# A nanobody against the strands of an archease

An aspartate lies beside exposed isoleucines on the β-strands of an archease domain-containing protein from Candidatus Altarchaeales, placing a negative charge next to a hydrophobic patch. This surface is the target of a nanobody (VHH).

Target sequence: MEKFKFIDHISDLQFVAYGKTLNELFENCACAMFEGMMSEINVEEKFECSGNLISENLTDLLHDFLNELLFIFETEHRVFKKFIVDIKKNGNYNLNFIAAGDKSENYIVDVGIKGITYHGLSVEKKEIRGENFWEANVLCDI

Starting nanobody: DVQLVESGGGLVQPGGSLRLSCAASESISRFNFMAWYRQGPGEQRELVAVIWNNGNTKYADSVKGRFTISRDNAKNMVYLLMSNLRPEDTAVYYCNRSLLGPWGQGTQVTVSS

Predicted starting complex, target first:
Amino acid sequence: MEKFKFIDHISDLQFVAYGKTLNELFENCACAMFEGMMSEINVEEKFECSGNLISENLTDLLHDFLNELLFIFETEHRVFKKFIVDIKKNGNYNLNFIAAGDKSENYIVDVGIKGITYHGLSVEKKEIRGENFWEANVLCDI
Amino acid sequence: DVQLVESGGGLVQPGGSLRLSCAASESISRFNFMAWYRQGPGEQRELVAVIWNNGNTKYADSVKGRFTISRDNAKNMVYLLMSNLRPEDTAVYYCNRSLLGPWGQGTQVTVSS
């Protein structure tokens, strides 16, 4: 199963991501977003950050997670290659993450993402041939 | 800089158990997470287990169900309880508060019959 694929879109950056678990799905969404901004695959892991997010539902959680990474990219000038996500539900969804990458100035950033929109944003559990997986559709405003 | 010292490694038979310890020179409650890594002969270092300050844990698929990470903030200690050990678990094990280093000397675990 592929991790994600980009979808042709008239004016914005769209991708669909997949994961066997919610953790993998969110990790793959983060990878897709940064790969959508850059074509460079040799991002080094020179620094890291971590954080925690809480949301009532998975769609808000994904929206907030990706926008948090964009905020760090914009304010701290960092691009990320590796993500470790852990999501637990106890009432609300609690997401812990670690992200590792490098200074954005060392790479060519071809596409500027203004934010993650709620338009078409989805996180769904699906079944193909008796196997369950998670799917997310994400539209990034550029 | 925090100093981290790994200990508790050794030679063990397949199916055996071992408890690794990581002693920190500073309060570990200040770190967002602590983790165990391992590096086998000729291999790249890989993440084994993570424990966040809120108590949540995550494990590599290869060790899930066999290894348990824990922490004792009062003693500034992080532990890795390893059970049902296999020859492929043979590696130098490292603890860290970072994915990137710096790395200590680690503690050798050898699983052989």

All verdicts on binding rest on predicted structures, so poses and outcomes alike are computed, not measured. Numbering is sequential along each chain and follows no antibody scheme.

The aspartate is target D86. The binder's CDR2 covers it and the nearby K88, N94 and N96, CDR1 meets target S50 and I98, and CDR3 runs along target residues E45 to E48. Every mutation is in the binder, and each mutant is compared with the reference, the best design up to that point.

## N54→D

Binder N54, in CDR2, hydrogen-bonds to target N96. With the starting design as the baseline, N54→D greatly raises predicted affinity, and the mutant becomes the reference. The aspartate bonds to target N94 as well as N96. A carboxylate is a strong acceptor, which probably suits the amide donors of these asparagines.

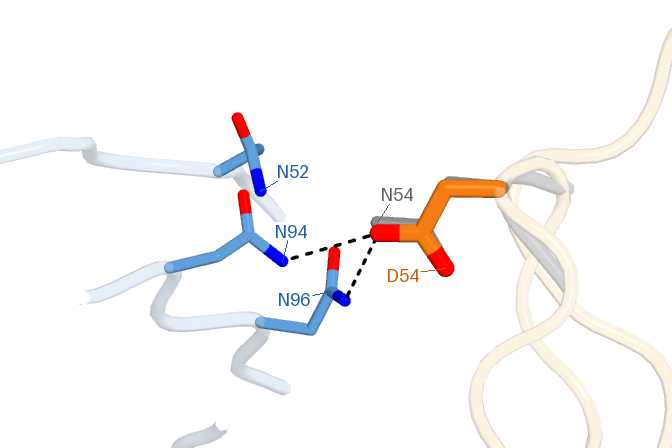
N54→D near target N52, N94 and N96, with the old side chain in gray, the new one in orange and target residues in blue. Here and below, any dashes link polar atoms that lie close in one sampled model; only those that persist from model to model count as bonds in the text.

## N56→D

Binder N56, also in CDR2, only grazes target D86, K88, N94 and N96. The N56→D mutant is predicted to bind far more weakly and is set aside. D56 hydrogen-bonds to target N96 but lies close to D86, and repulsion between the carboxylates probably outweighs that bond.

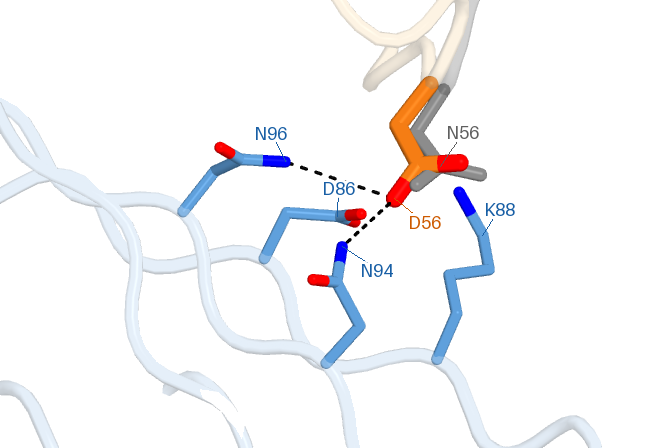
N56→D among target D86, K88, N94 and N96.

## F33→L

Binder F33, in CDR1, rests against target S50 and I98. F33→L is expected to weaken binding severely, so phenylalanine stays. The mutant has no reliable pose from which to read contacts. Leucine is hydrophobic too, but may lack the broad, flat face needed here.

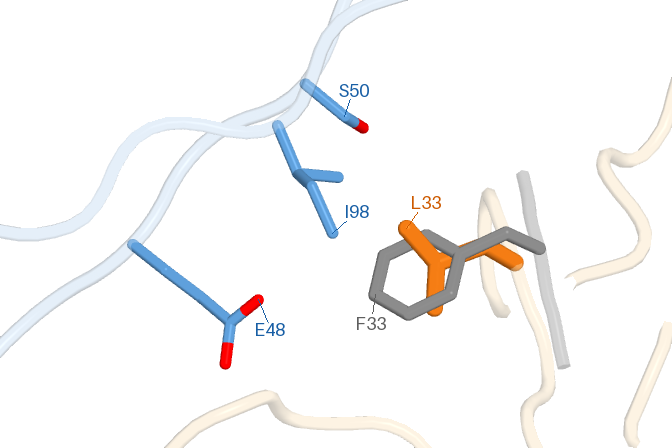
F33→L beside target E48, S50 and I98.

## W52→F

Binder W52, in CDR2, lies across target I84, D86, N96 and I98. When W52→F shrinks the ring, predicted affinity falls, and tryptophan is kept. Phenylalanine retains the other contacts but no longer reaches target I84, suggesting that the larger indole covers the patch better.

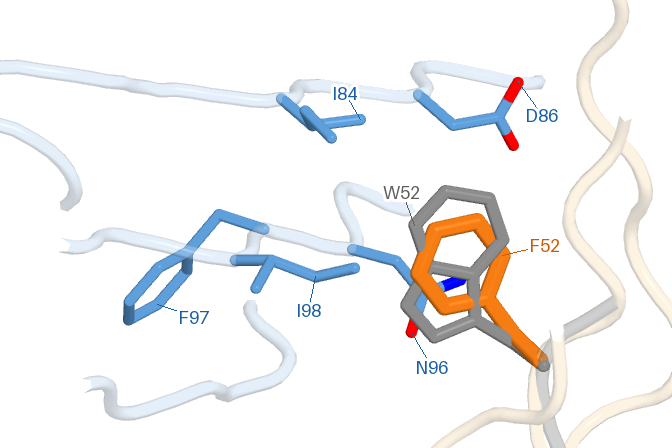
W52→F against target I84, D86, N96, F97 and I98.

## D54→Q

Binder D54 hydrogen-bonds to target N94 and N96. It would seem from the model that D54→Q leaves affinity much lower, and the reference stands. No dependable pose emerges. Glutamine is both longer and neutral, and either difference could spoil the fit to the asparagines.

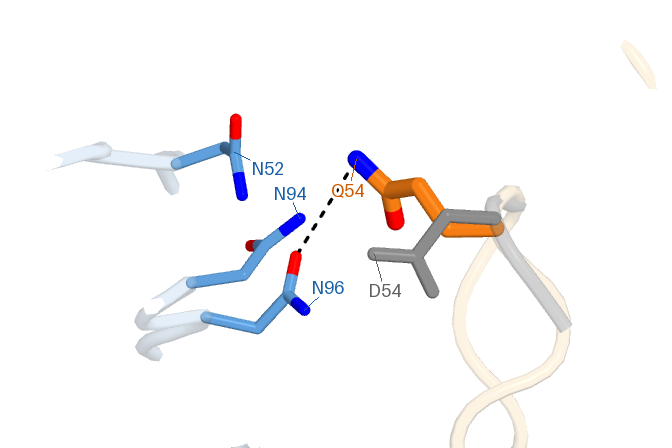
D54→Q near target N52, N94 and N96.

## S98→D

Binder S98, in CDR3, hydrogen-bonds to target E48. The prediction for S98→D is a large loss of affinity, so serine remains. The mutant cannot be placed with confidence. Plausibly, replacing a hydroxyl donor with a carboxylate removes the bond and sets like charges together.

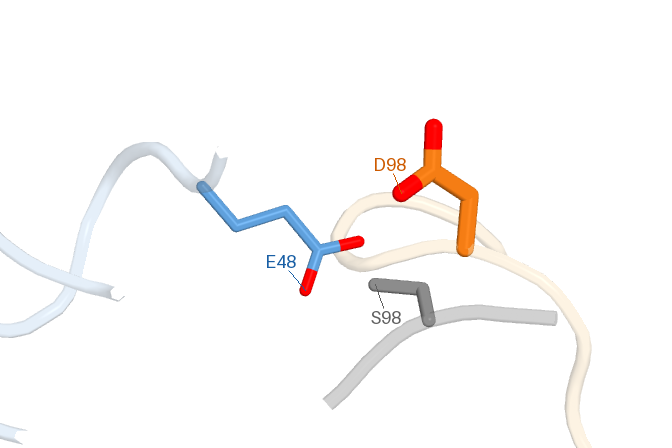
S98→D near target E48, with the mutant laid onto the earlier design's pose.

## N56→Q/R97→N

Binder N56 brushes target D86, K88, N94 and N96, while binder R97, in CDR3, makes only glancing contact with target E48. Relative to the reference, N56→Q/R97→N raises predicted affinity, and both mutations are carried forward.

Q56 hydrogen-bonds to target N94 and to the side chain and backbone of D86, and it leans against D86 and K88. N97 has no lasting target contact. Binder W52 also gains a hydrogen bond to target D86 and contact with target F97. The longer amide's reach is an attractive explanation, but neither mutation is tested alone, so the credit belongs to the pair.

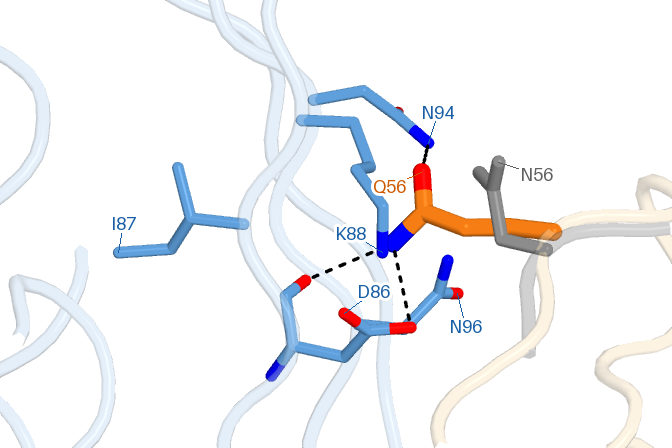
The N56→Q mutation among target D86, I87, K88, N94 and N96.

## Q56→D

Binder Q56 bonds to target D86 and N94 and touches K88. The modelled effect of Q56→D is to reduce binding sharply, and glutamine is retained. D56 forms a salt bridge with target K88 and a hydrogen bond to N96, but it sits near the like charge of D86. Binder W52 loses its bond to target D86 and its contact with F97. The salt bridge apparently cannot repay these costs.

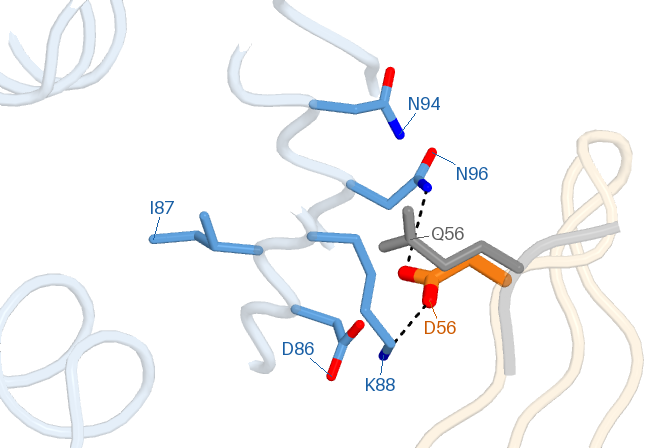
Q56→D among target D86, I87, K88, N94 and N96.

## T57→S

Binder T57, in CDR2, hydrogen-bonds through its backbone to target K88. T57→S is expected to leave binding about as it is, and the reference keeps threonine. The bond persists, as one made by the main chain can. Binder Q56 loses its contacts with target D86 at no evident cost, a warning against relying too heavily on any one modelled contact.

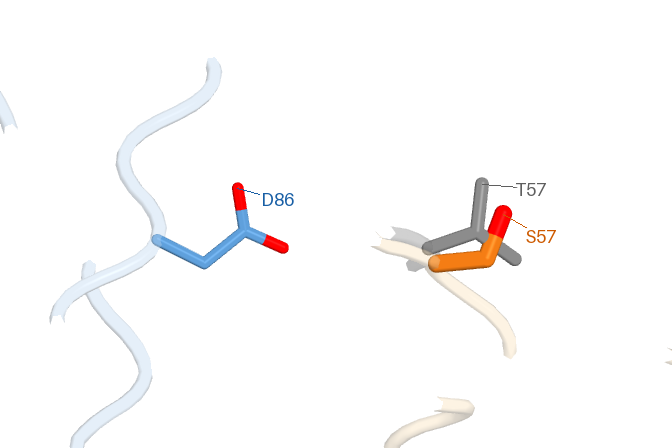
T57→S with target D86.

## S98→G

Binder S98 offers its hydroxyl to target E48. Once S98→G removes the side chain, predicted affinity falls steeply, and the mutation is dropped. There is no trustworthy pose. Since glycine adds neither charge nor bulk, the missing hydroxyl or a looser loop is the likely cause.

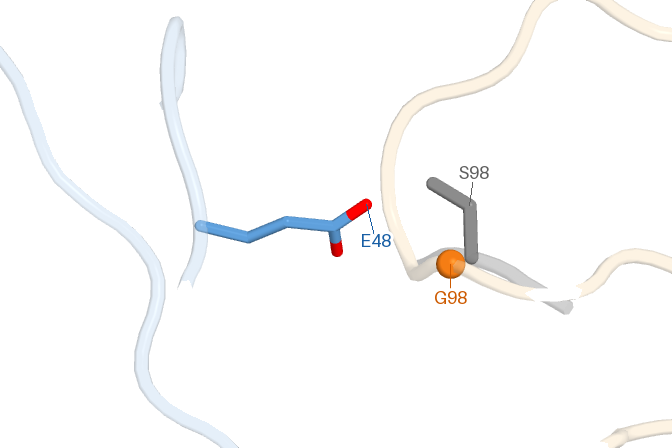
S98→G near target E48.

## F33→Y

In the current reference, binder F33 contacts target I98. F33→Y appears to leave predicted affinity higher, and this mutant becomes the reference. Y33 lies against target S50 and I98 and hydrogen-bonds to E48. Tyrosine probably succeeds by keeping the ring that leucine lacked while adding a donor for the glutamate.

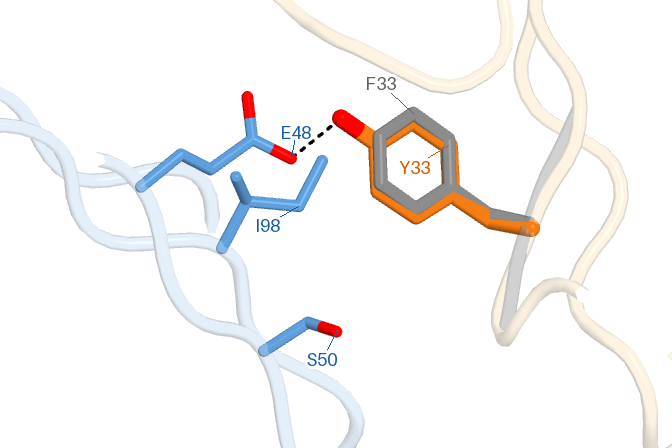
F33→Y beside target E48, S50 and I98.

## D54→A/Q56→E

Binder D54 bonds to target N94 and N96, and binder Q56 bonds to target D86 and N94 while touching K88. For D54→A/Q56→E, the computed result is much weaker affinity, and neither mutation is kept. A54 makes no consistent contact. E56 forms a salt bridge with target K88 but brings its charge close to D86, and binder W52 loses its bond to that aspartate. Lost bonds and repulsion may both contribute, in shares this mutant cannot separate.

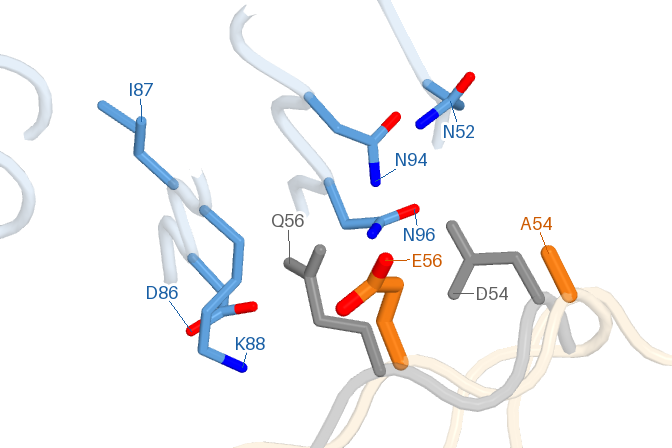
D54→A/Q56→E near target N52, D86, K88, N94 and N96.

## Q56→D in a new background

With Y33 now in the binder, Q56 still engages target D86, K88 and N94. Against this baseline, Q56→D lowers predicted affinity, so the reference is unchanged. D56 hydrogen-bonds to target N94 and again lies near D86. The acid's partners vary among mutants, but the like charge recurs, which points to repulsion as the common cause.

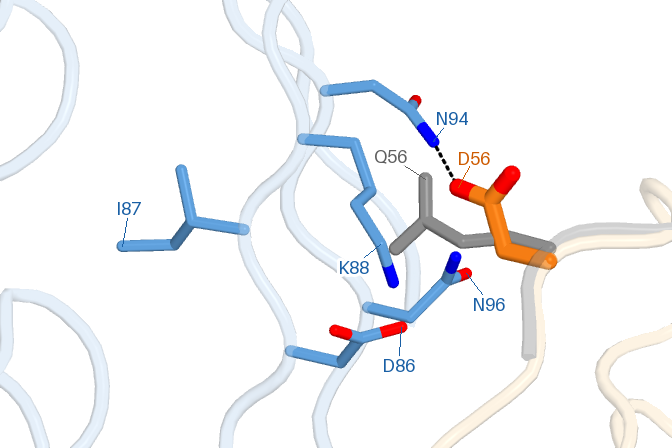
Q56→D among target D86, I87, K88, N94 and N96.

## D54→N

Binder D54 still bonds to target N94 and N96. Restoring the original residue with D54→N reduces predicted binding, and aspartate stays. N54 bonds only to target N94, and binder Q56 loses its own bond to that residue. Asparagine is nearly the same size as aspartate, so the carboxylate itself seems to matter.

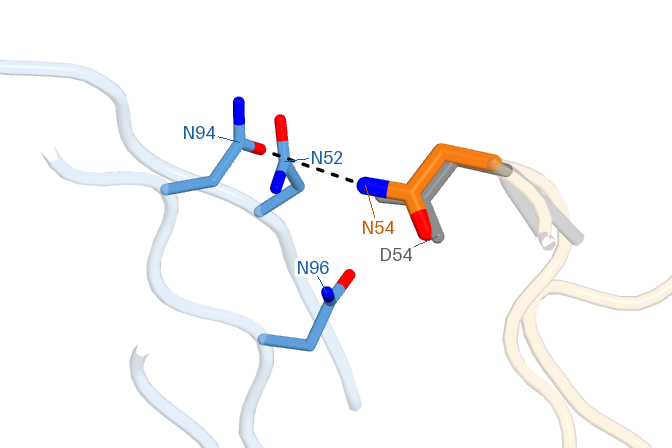
D54→N near target N52, N94 and N96.

## K58→L

Binder K58, in CDR2, touches target I84 and D86 and hydrogen-bonds to the backbone of V85. K58→L is expected to improve binding, and the mutant becomes the reference. L58 retains only the contact with target D86, so the contacts do not explain the gain. Leucine may simply be less costly to bury than a flexible, charged lysine.

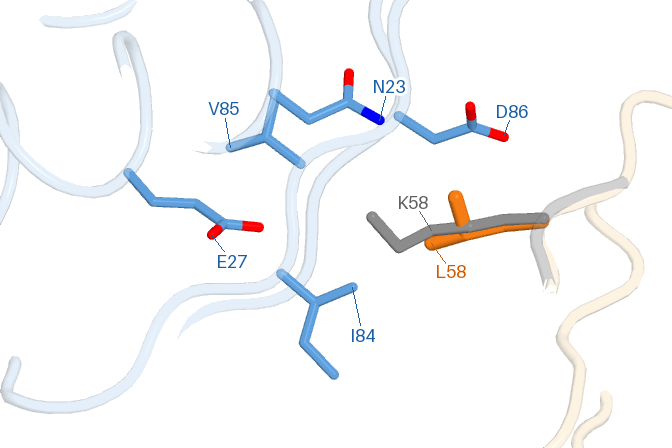
K58→L near target N23, E27, I84, V85 and D86.

## S98→R

Binder S98 remains bonded to target E48. It would seem that S98→R leaves modelled affinity far lower, and serine is kept. No convincing pose is found. Although arginine complements glutamate in charge, it is probably too large here. With aspartate and glycine also disfavored, the position appears to need a small, neutral donor.

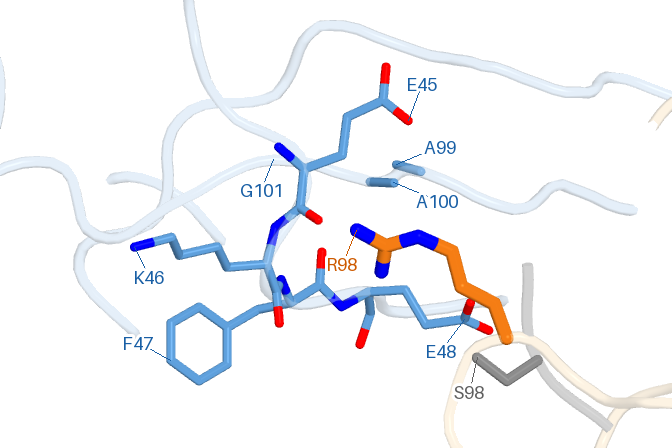
S98→R near target E45, K46, F47, E48 and A100, with the mutant laid onto the earlier design's pose.

## L58→V

Binder L58 rests against target D86. The prediction for L58→V is weaker affinity, so leucine remains. Valine also touches target D86, while binder D61 now comes close to the like charge of target E24. The shorter, β-branched side chain may fit less well and allow this unfavorable approach.

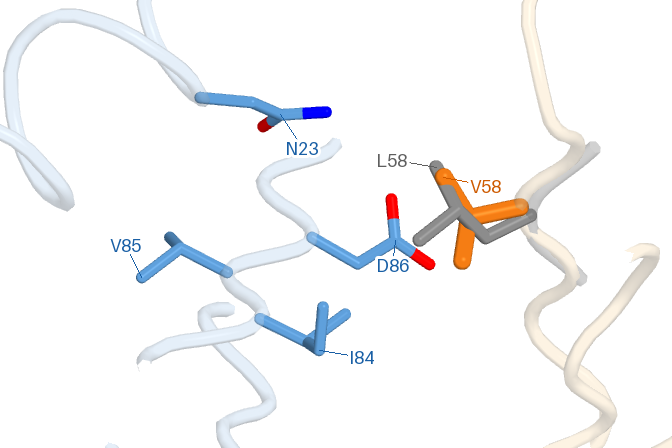
L58→V near target N23, I84, V85 and D86.

## N32→D

Binder N32, in CDR1, touches and hydrogen-bonds to target S50. Compared with the reference, N32→D keeps predicted affinity near baseline and is not adopted. D32 makes the same contacts, presumably because a serine hydroxyl can donate to either an amide or a carboxylate.

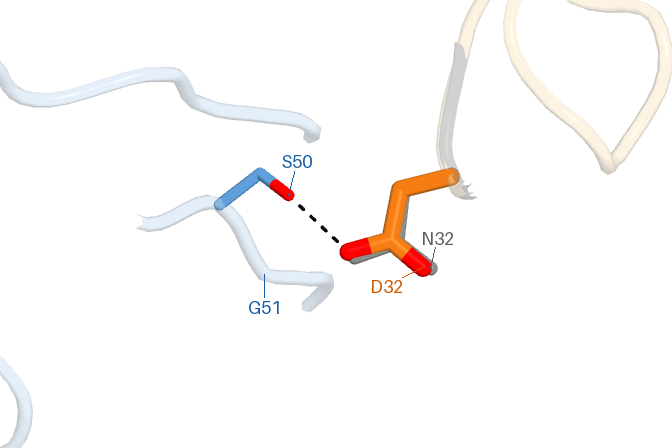
N32→D beside target S50 and G51.

## What the target asks of a binder

The best design carries F33→Y/N54→D/N56→Q/K58→L/R97→N. Its interface is modelled with confidence, and it is predicted to bind far better than the starting nanobody.

Final nanobody: DVQLVESGGGLVQPGGSLRLSCAASESISRFNYMAWYRQGPGEQRELVAVIWNDGQTLYADSVKGRFTISRDNAKNMVYLLMSNLRPEDTAVYYCNNSLLGPWGQGTQVTVSS

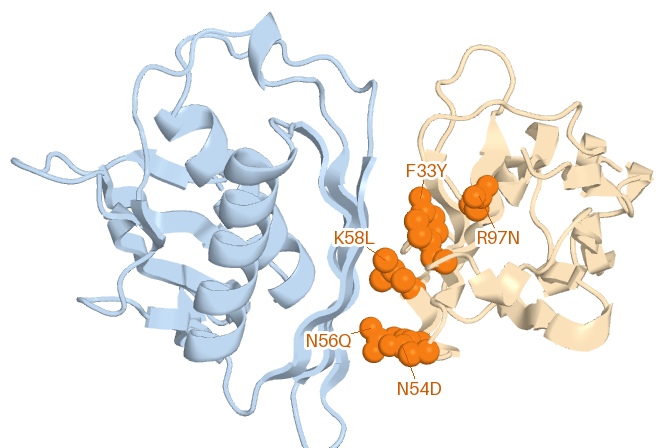
The final complex, with the target in pale blue, the binder in pale orange and side chains that differ from the start as orange spheres.

The predictions favor aromatic cover for the hydrophobic patch around target I98, with polar groups at its rim: tryptophan at binder position 52, which also bonds to target D86, and tyrosine at 33, which also bonds to target E48. Binder L47, L99 and L100 add contacts, L47 with target I84, L99 with target I84 and I98, and L100 with target E45 to F47, though none is varied here.

Among the polar positions, the predictions favor aspartate at binder 54, facing target N94 and N96, and a neutral amide at binder 56, beside target D86, with glutamine preferred in combination with binder N97. Binder 98 does best with a small serine donating to target E48, and binder 58 with leucine rather than lysine or valine. Binder 32 tolerates asparagine or aspartate, and 57 threonine or serine.

The changes to avoid, on these predictions, are an acid at binder 56 even when it can pair with target K88, smaller side chains at 33 or 52, loss of the carboxylate at 54, and charge, bulk or glycine at 98.